# Editing a nanobody against an AMP-binding enzyme domain

A methionine, its flexible, oily side chain offered by a helix, lay among the loops and strands of this binding site. The target was an AMP-binding enzyme C-terminal domain-containing protein from Burkholderiales, and the binder was a nanobody.

Target sequence: MIEEPMHGHPAVALAAAVGRPDAHAGEVPAVYVQLRPGATATPAELQDWAQAHIVERAAWPKEVKILPTLPTTPVGKIFKPALTDMEIESVVQDEARSAGISLRSCSVLRDPQRGIVVRWAADQDDGALAQRLGRFTFQTERV

Starting nanobody: QVQLQESGGGLVQPGGSLRLSCAASGTISISSYVGWYRQAPGKERELVASIFSVGITKYAESVEGRFTISRDNVKNTLYLQMNSLKPEDTAMYYCRDYRTDSWGQGTQVTVSS

This is the structural model for those sequences.
């Protein structure tokens, strides 16, 4: 697993692995970390740690991100949908940047019937962003 | 680039209240994870409160029960309601958007008699 090796790092208090949407692979691993109080570490250091301690290369995260706190439920379990939302927003922003489009808004909705739906708005798009986003598994709506 | 702008700071007596606001300028909404930090003179910047778009909030121990973070997704604005203010709450307050790693310029809160 990805999370157990990450907890081996002395600076790591909590680690959570989520899927990042990927046009080729469907999704790739992304890792979020909360550091112990007073501890220091860089994303690059944690990425090096992951590659040294996760045997399976396909499980290596593309990026390790550090948050001041990870989202937790009242009982203390990590609430991964909040982190998945962050990854989806990142993908949509990256695709908009690649298409030269400035987004006015981007929000992630969880619809019981349609699953994950991304609603986005932009002023200057001739359909290029919608086409690029069609390569991913989440649904999109231009608003 | 997202530019964040804080407002609502000022001078207030102990026990008073202030409401801080943070809005994104330009073309993009605030992200799904945003928060407030503060920095008192001679101290390091510290997390005060954070909120995920799903409604999960976290507070520093020193402000829990007195401060409330909230967001208005229609107005695309982040708020910090500060009640029962104490002199130790005196600081420059900053909003942060974690996805873009963007900070505002800050708004000063001064609590003194």
């Amino acid at each position: 697993m990805i999370e157990e090796p990450m907890h081996g790092h002395p600076a790591v208090a909590l680690a959570a692995a989520v899927g990042r949407p990927d046009a080729h692979a469907g999704e790739v691993p992304a890792v979020y970390v909360q550091l112990r109080p007073g501890a220091t570490a860089t994303p690059a250091e944690l990425q090096d740690w992951a590659q040294a301690h996760i045997v399976e290369r396909a499980a290596w995260p593309k990026e390790v991100k550090i948050l001041p706190t990870l989202p937790t439920t009242p009982v203390g379990k990590i609430f991964k949908p909040a982190l998945t939302d962050m990854e989806i927003e990142s993908v949509v922003q990256d695709e908009a940047r690649s298409a030269g489009i400035s987004l006015r808004s981007c929000s992630v909705l969880r619809d019981p019937q349609r699953g994950i739906v991304v609603r986005w708005a932009a002023d200057q798009d001739d359909g290029a962003l919608a086409q690029r986003l069609g390569r991913f598994t989440f649904q999109t709506e231009r608003v | 680039q997202v530019q964040l702008q804080e407002s609502g700071g000022g001078l207030v007596q102990p026990g008073g209240s202030l409401r801080l606001s943070c809005a994104a300028s330009g073309t993009i909404s605030i992200s799904s994870y945003v928060g407030w930090y503060r920095q008192a003179p001679g101290k390091e910047r510290e997390l005060v409160a954070s909120i995920f778009s799903v409604g999960i909030t976290k507070y520093a121990e020193s402000v829990e029960g007195r401060f409330t973070i909230s967001r208005d997704n229609v107005k695309n604005t982040l708020y910090l309601q500060m009640n029962s203010l104490k002199p130790e709450d005196t600081a420059m307050y900053y909003c942060r958007d974690y996805r873009t790693d963007s900070w505002g310029q800050g708004t000063q809160v001064t609590v003194s008699s």

Every structure and effect here came from computed predictions of the interface, not from measurement. Each mutant was built from and compared with the template, the best design so far. Numbering is sequential along each chain and follows no antibody scheme.

## 1. Arginine 99 to tyrosine

The binder's Arg99, in CDR3, rested against Glu89 and Gln93 on a target helix. The predicted effect of tyrosine was negative, and the edit was dropped. The ring met the target's Ser90 instead, perhaps because it was too bulky and rigid to settle beside Glu89.

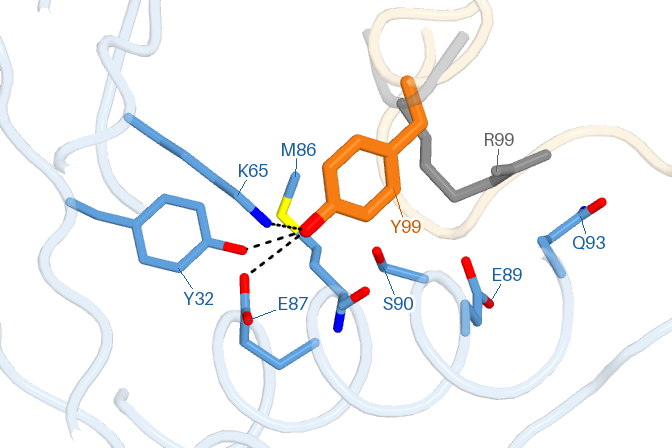
Arginine 99 to tyrosine near target Glu89, Ser90 and Gln93, with the old side chain gray, the new one orange and target residues blue. Dashes in these pictures mark polar contacts in a single prediction; the text goes by what most predictions agree on, which may be fewer bonds.

## 2. Lysine 58 to valine

In CDR2, Lys58 leaned on the target's Thr69 and hydrogen-bonded to its Thr72. Valine was predicted to be neutral, so the template stayed. Val58 still touched Thr69, but the Thr72 bond disappeared, as did one between binder Tyr33 and Thr69. Neither bond seemed essential.

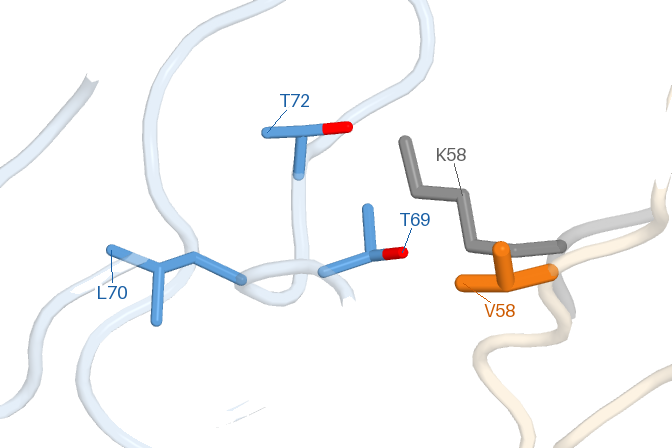
Lysine 58 to valine beside target Thr69, Leu70 and Thr72.

## 3. Threonine 27 to valine

Thr27, in CDR1, touched the target's Ser102. Swapping its hydroxyl for a methyl made no appreciable predicted difference and was not kept. Val27 formed a backbone hydrogen bond with target Arg104, apparently without net benefit.

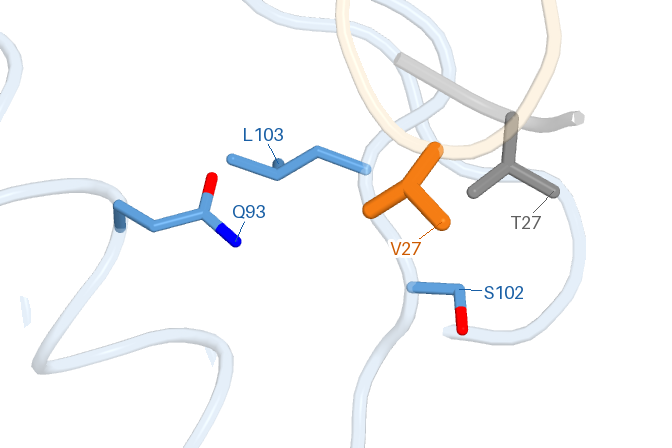
Threonine 27 to valine near target Gln93, Ser102 and Leu103.

## 4. Threonine 27 to glutamine

The same threonine, beside target Ser102, next became a longer polar residue. This edit was predicted to boost binding, and the mutant became the template. Gln27 had no lasting contact with the target, so its contacts did not explain the gain.

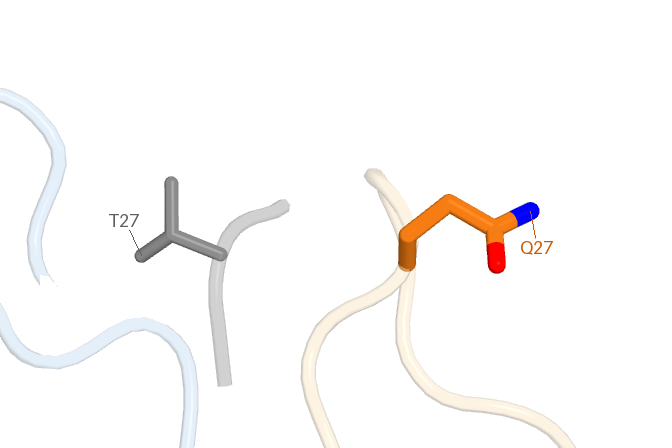
Threonine 27 to glutamine, with the old binder laid onto the new pose and no target residue close enough to draw.

## 5. Tyrosine 98 to arginine

The ring of Tyr98, in CDR3, lay against the target's Pro68. Arginine was predicted to be deleterious and was discarded. It only grazed target Ile66, Leu67 and Pro68, and binder Tyr33 also lost Pro68, although binder Ser53 gained a hydrogen bond to target Asp85. Aromatic faces pack well against proline, which probably made tyrosine the better partner.

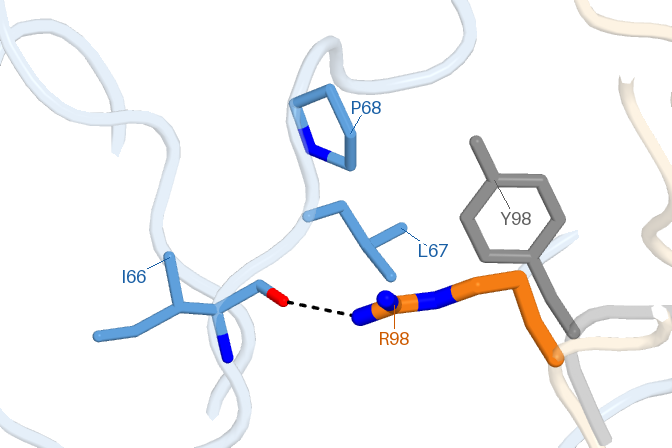
Tyrosine 98 to arginine beside target Ile66, Leu67 and Pro68.

## 6. Serine 32 to isoleucine, serine 50 to glycine, arginine 99 to histidine

Ser32, in CDR1, hydrogen-bonded to target Glu89 through both backbone and side chain, while binder Arg99 now formed a salt bridge with that glutamate. Ser50, in CDR2, brushed target Thr69. The predicted effect was strongly negative, and the template stood.

Ile32 kept the backbone bond and pressed against target Asp85, Met86 and Glu89. His99 touched target Glu89 and Ser90, and Gly50 had no steady partner. Losing the Ser32 hydroxyl was a plausible cause, but the three edits could not be separated.

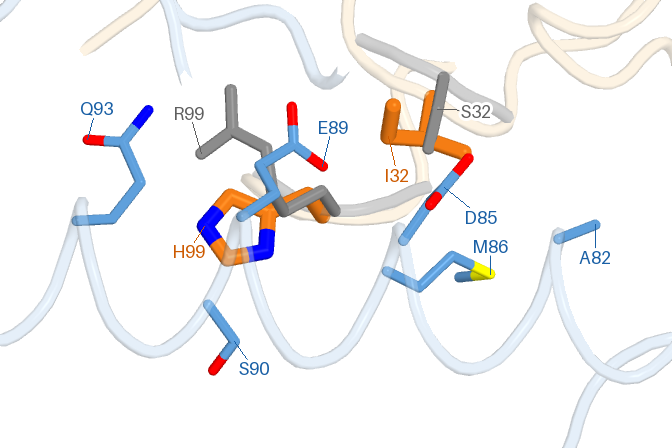
Arginine 99 to histidine and serine 32 to isoleucine near target Asp85, Met86, Glu89 and Ser90.

## 7. Tyrosine 33 to lysine

Tyr33, in CDR1, covered the target's Leu67, Pro68 and Met86. Lysine was predicted to diminish binding sharply and was rejected. The mutant could not be placed on the target with confidence, so its contacts were unknown. A slender, charged side chain was presumably a poor substitute for a ring on this nonpolar patch.

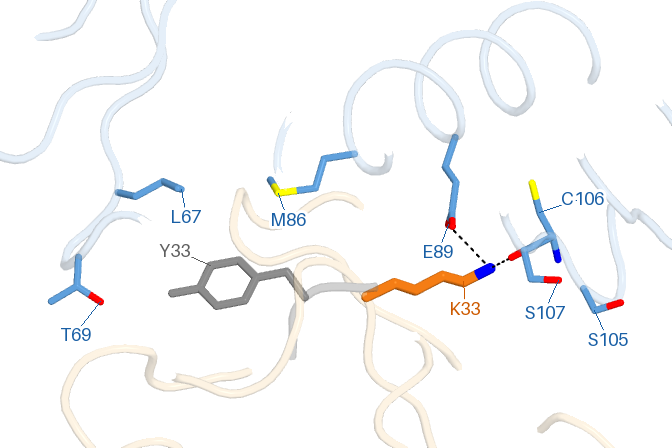
Tyrosine 33 to lysine with target Leu67, Thr69, Met86 and Glu89.

## 8. Isoleucine 28 to tyrosine, isoleucine 56 to threonine, lysine 58 to tyrosine

Ile28, in CDR1, skimmed target Leu103 and Arg104. In CDR2, Ile56 sat against target Pro71 and Phe79, and Lys58 engaged target Thr69 and Thr72. Together the edits were predicted to be deleterious, and none was kept.

Tyr28 made only glancing contacts, Thr56 lost Phe79, and Tyr58 lost the Thr72 bond. Because that bond had seemed dispensable in mutant 2, poorer hydrophobic packing at position 56 was a reasonable, though unproven, suspect.

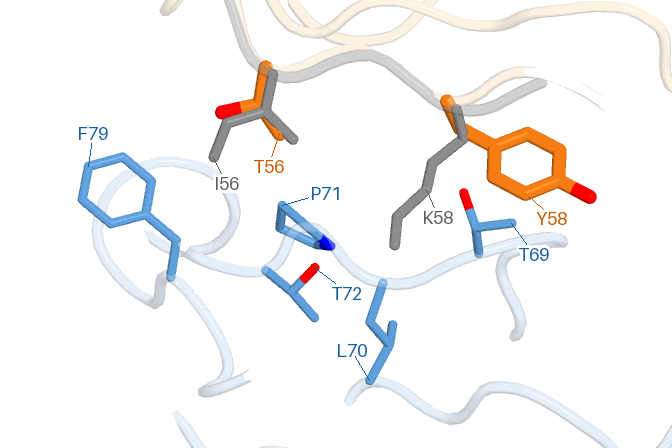
Isoleucine 56 to threonine and lysine 58 to tyrosine near target Thr69, Pro71, Thr72 and Phe79.

## 9. Serine 32 to arginine, phenylalanine 52 to threonine, arginine 99 to lysine

The binder's Ser32 and Arg99 both held target Glu89, while Phe52, in CDR2, spanned target Leu67, Pro71, Ala82 and Met86. A large negative effect was predicted, leaving the template unchanged. No reliable arrangement of the complex emerged. Removing a central ring and crowding position 32 could each have contributed.

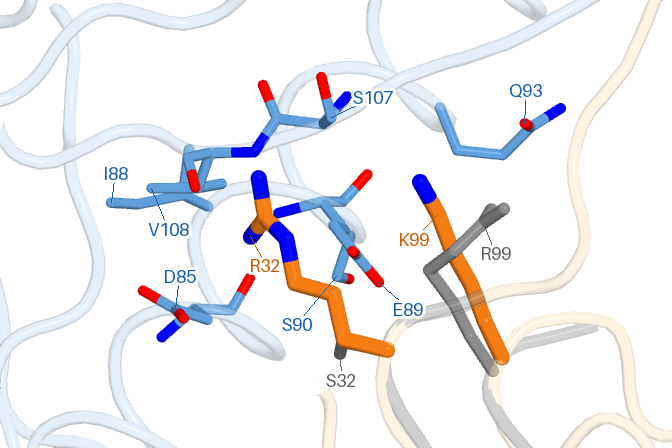
Arginine 99 to lysine and serine 32 to arginine, laid onto the template's pose near target Asp85, Glu89 and Gln93.

## 10. Tyrosine 33 to leucine, serine 53 to arginine, lysine 58 to glutamate

Binder Tyr33 lay over target Leu67, Pro68 and Met86. In CDR2, Ser53 just reached target Asp85, and Lys58 met target Thr69 and Thr72. This combination was predicted to diminish binding greatly and was set aside. Its placement was too uncertain to yield contacts. Loss of the Tyr33 ring would fit mutant 7, although either new charge might also have mattered.

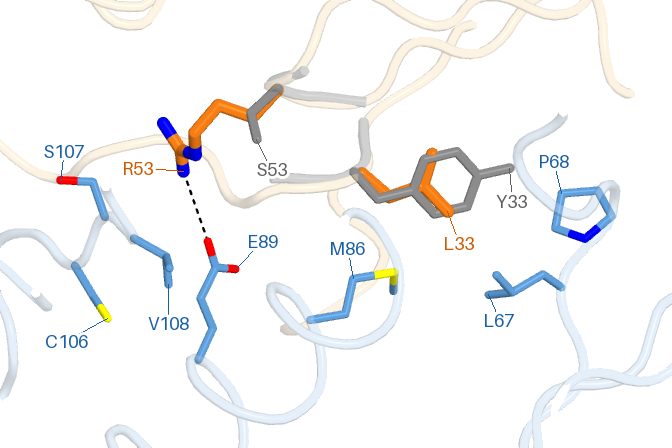
Tyrosine 33 to leucine and serine 53 to arginine with target Leu67, Pro68, Met86 and Glu89.

## 11. Arginine 99 to isoleucine

Binder Arg99 lay along target Glu89 and paired with its charge. Isoleucine was predicted to be beneficial and joined Gln27 in the template. Ile99 still touched Glu89 and also reached target Met86, while binder Lys58 lost its bond to target Thr72. An exposed salt bridge often contributes little because water competes for both charges, so compact packing against methionine may have been worth more.

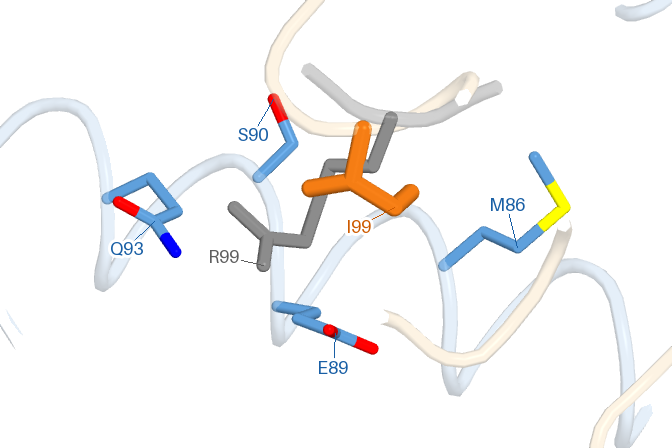
Arginine 99 to isoleucine beside target Met86, Glu89, Ser90 and Gln93.

## 12. Serine 31 to leucine

Ser31, in CDR1, had only a faint contact with target Glu89. For leucine the predicted effect was negative, so serine stayed. Leu31 found no stable partner, and binder Tyr98 lost target Pro68, although binder residues 32, 52 and 54 gained packing. The larger side chain may have shifted how the loops sat.

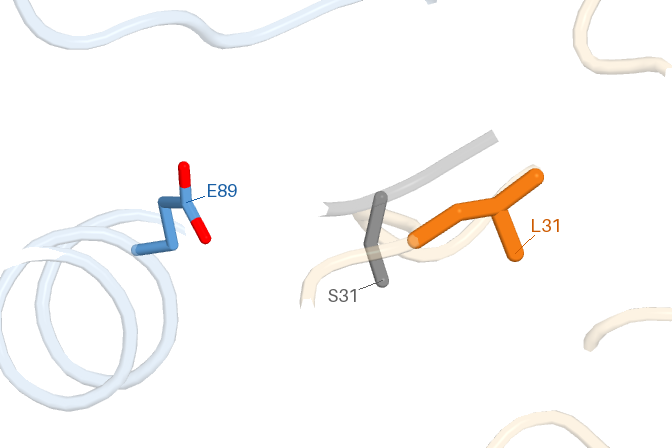
Serine 31 to leucine near target Glu89.

## 13. Glycine 26 to proline, serine 29 to asparagine, isoleucine 56 to valine

In CDR1, Gly26 grazed target Arg104, while Ser29 bonded to that residue backbone to backbone and touched target Ser105. Binder Ile56 contacted target Pro71 and Phe79. The mutant was predicted to diminish binding and was not retained.

Asn29 preserved the serine's contacts, but Pro26 had no steady contact and Val56 no longer reached Phe79. That loss echoed mutant 8, though proline might equally have strained CDR1.

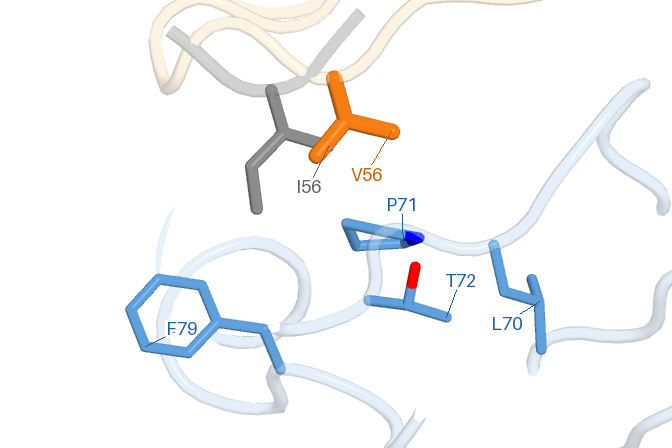
Isoleucine 56 to valine near target Pro71 and Phe79.

## 14. Phenylalanine 52 to tyrosine

In this template, binder Phe52 nestled against target Pro71, Ala82 and Met86. Adding a hydroxyl was predicted to be neutral, and the template did not change. Tyr52 hydrogen-bonded to the backbone of target Thr69 and touched target Leu70, Pro71 and Met86. Binder Tyr33 and Ser50 also gained bonds to Thr69. The new bonds may only have repaid the cost of stripping water from these polar groups.

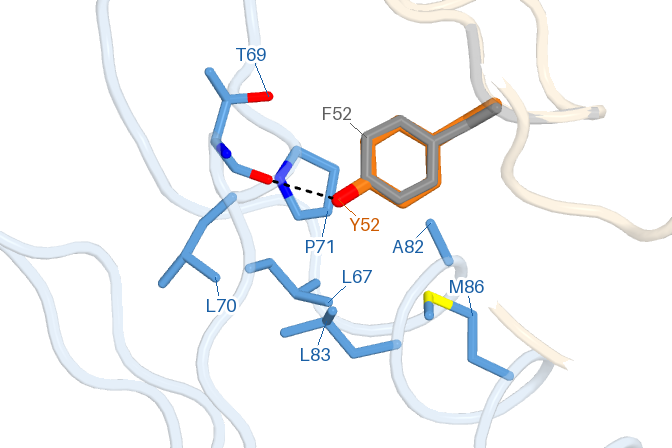
Phenylalanine 52 to tyrosine among target Thr69, Leu70, Pro71, Ala82 and Met86.

## 15. Serine 32 to arginine

Binder Ser32 held target Glu89 through its backbone and hydroxyl. Arginine alone was predicted to be strongly deleterious and was dropped. It made a salt bridge with Glu89 and touched target Asp85, Met86 and Val108, but the serine's hydrogen bonds vanished, and binder Val54 and Ile56 both lost target Phe79. Despite its complementary charge, arginine was probably too large for this position.

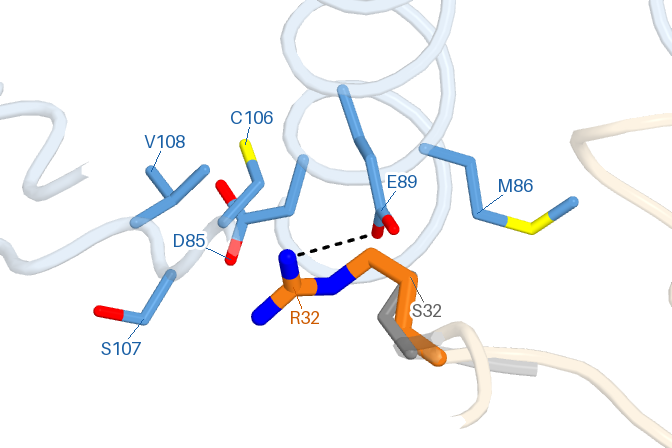
Serine 32 to arginine near target Asp85, Met86, Glu89 and Val108.

## 16. Serine 31 to glycine, phenylalanine 52 to tyrosine, lysine 58 to alanine

On the binder, Ser31 brushed target Glu89, Phe52 met target Pro71, Ala82 and Met86, and Lys58 leaned on target Thr69. The predicted effect was positive, and all three edits entered the template.

Gly31 and Ala58 kept their predecessors' contacts. Tyr52 again bonded to the Thr69 backbone, and binder Tyr33 and Ser50 gained bonds to the same threonine. Since Tyr52 alone had been neutral with similar contacts, the smaller residues presumably helped, on their own or with it, but the contacts did not show how.

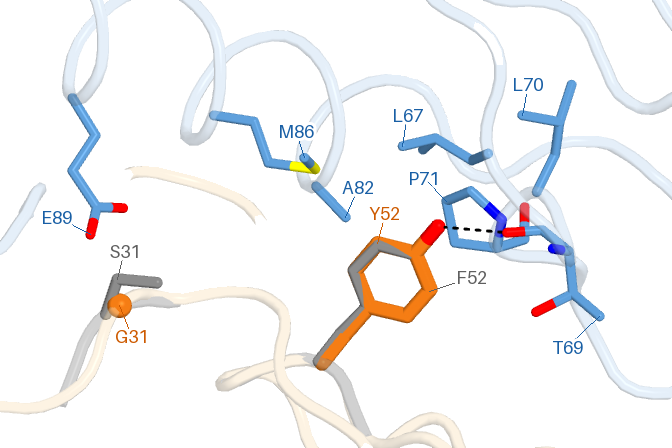
Phenylalanine 52 to tyrosine and serine 31 to glycine with target Thr69, Pro71, Met86 and Glu89.

## 17. Isoleucine 28 to phenylalanine

Binder Ile28 now rested on target Arg104. Phenylalanine left predicted binding about the same and was not adopted. Its ring spread across target Ser102, Leu103 and Arg104, suggesting that broader contact along this stretch added little.

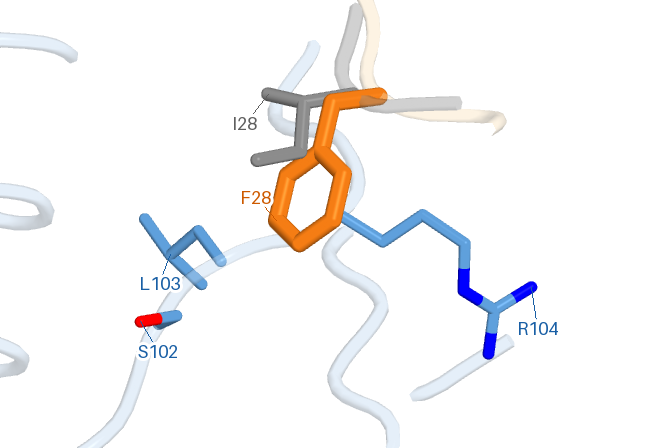
Isoleucine 28 to phenylalanine beside target Ser102, Leu103 and Arg104.

## What this target wanted

The best design was mutant 16, carrying Gln27, Gly31, Tyr52, Ala58 and Ile99. It was predicted to be far better than the starting nanobody, and its interface was modelled with confidence.

Final nanobody: QVQLQESGGGLVQPGGSLRLSCAASGQISIGSYVGWYRQAPGKERELVASIYSVGITAYAESVEGRFTISRDNVKNTLYLQMNSLKPEDTAMYYCRDYITDSWGQGTQVTVSS

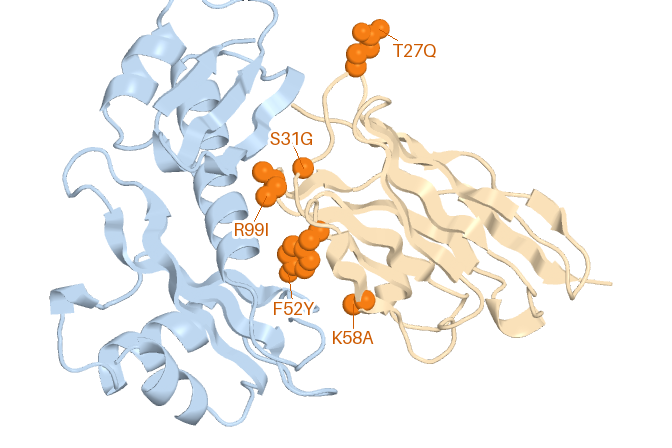
The final complex, with the target pale blue, the binder pale orange and side chains that differ from the start as orange spheres.

The predictions favored aromatic rings at binder positions 33, 52 and 98, covering the target's Leu67 to Pro71 stretch and Met86, with either phenylalanine or tyrosine serving at 52. Beside target Glu89, they favored a small hydrogen-bonding serine at 32 and an aliphatic isoleucine at 99. Isoleucine at 56, long enough to reach target Phe79, and small residues at 31 and 58 also looked suitable, though that evidence came from combined edits. Binder Ser29 supplied a backbone link to target Arg104, and glutamine was preferred at 27 for no evident reason.

The predictions argued against lysine at 33, arginine at 32 or 98, leucine at 31 and tyrosine at 99. On this surface, they generally favored side chains of fitting size and shape over an added salt bridge or hydrogen bond.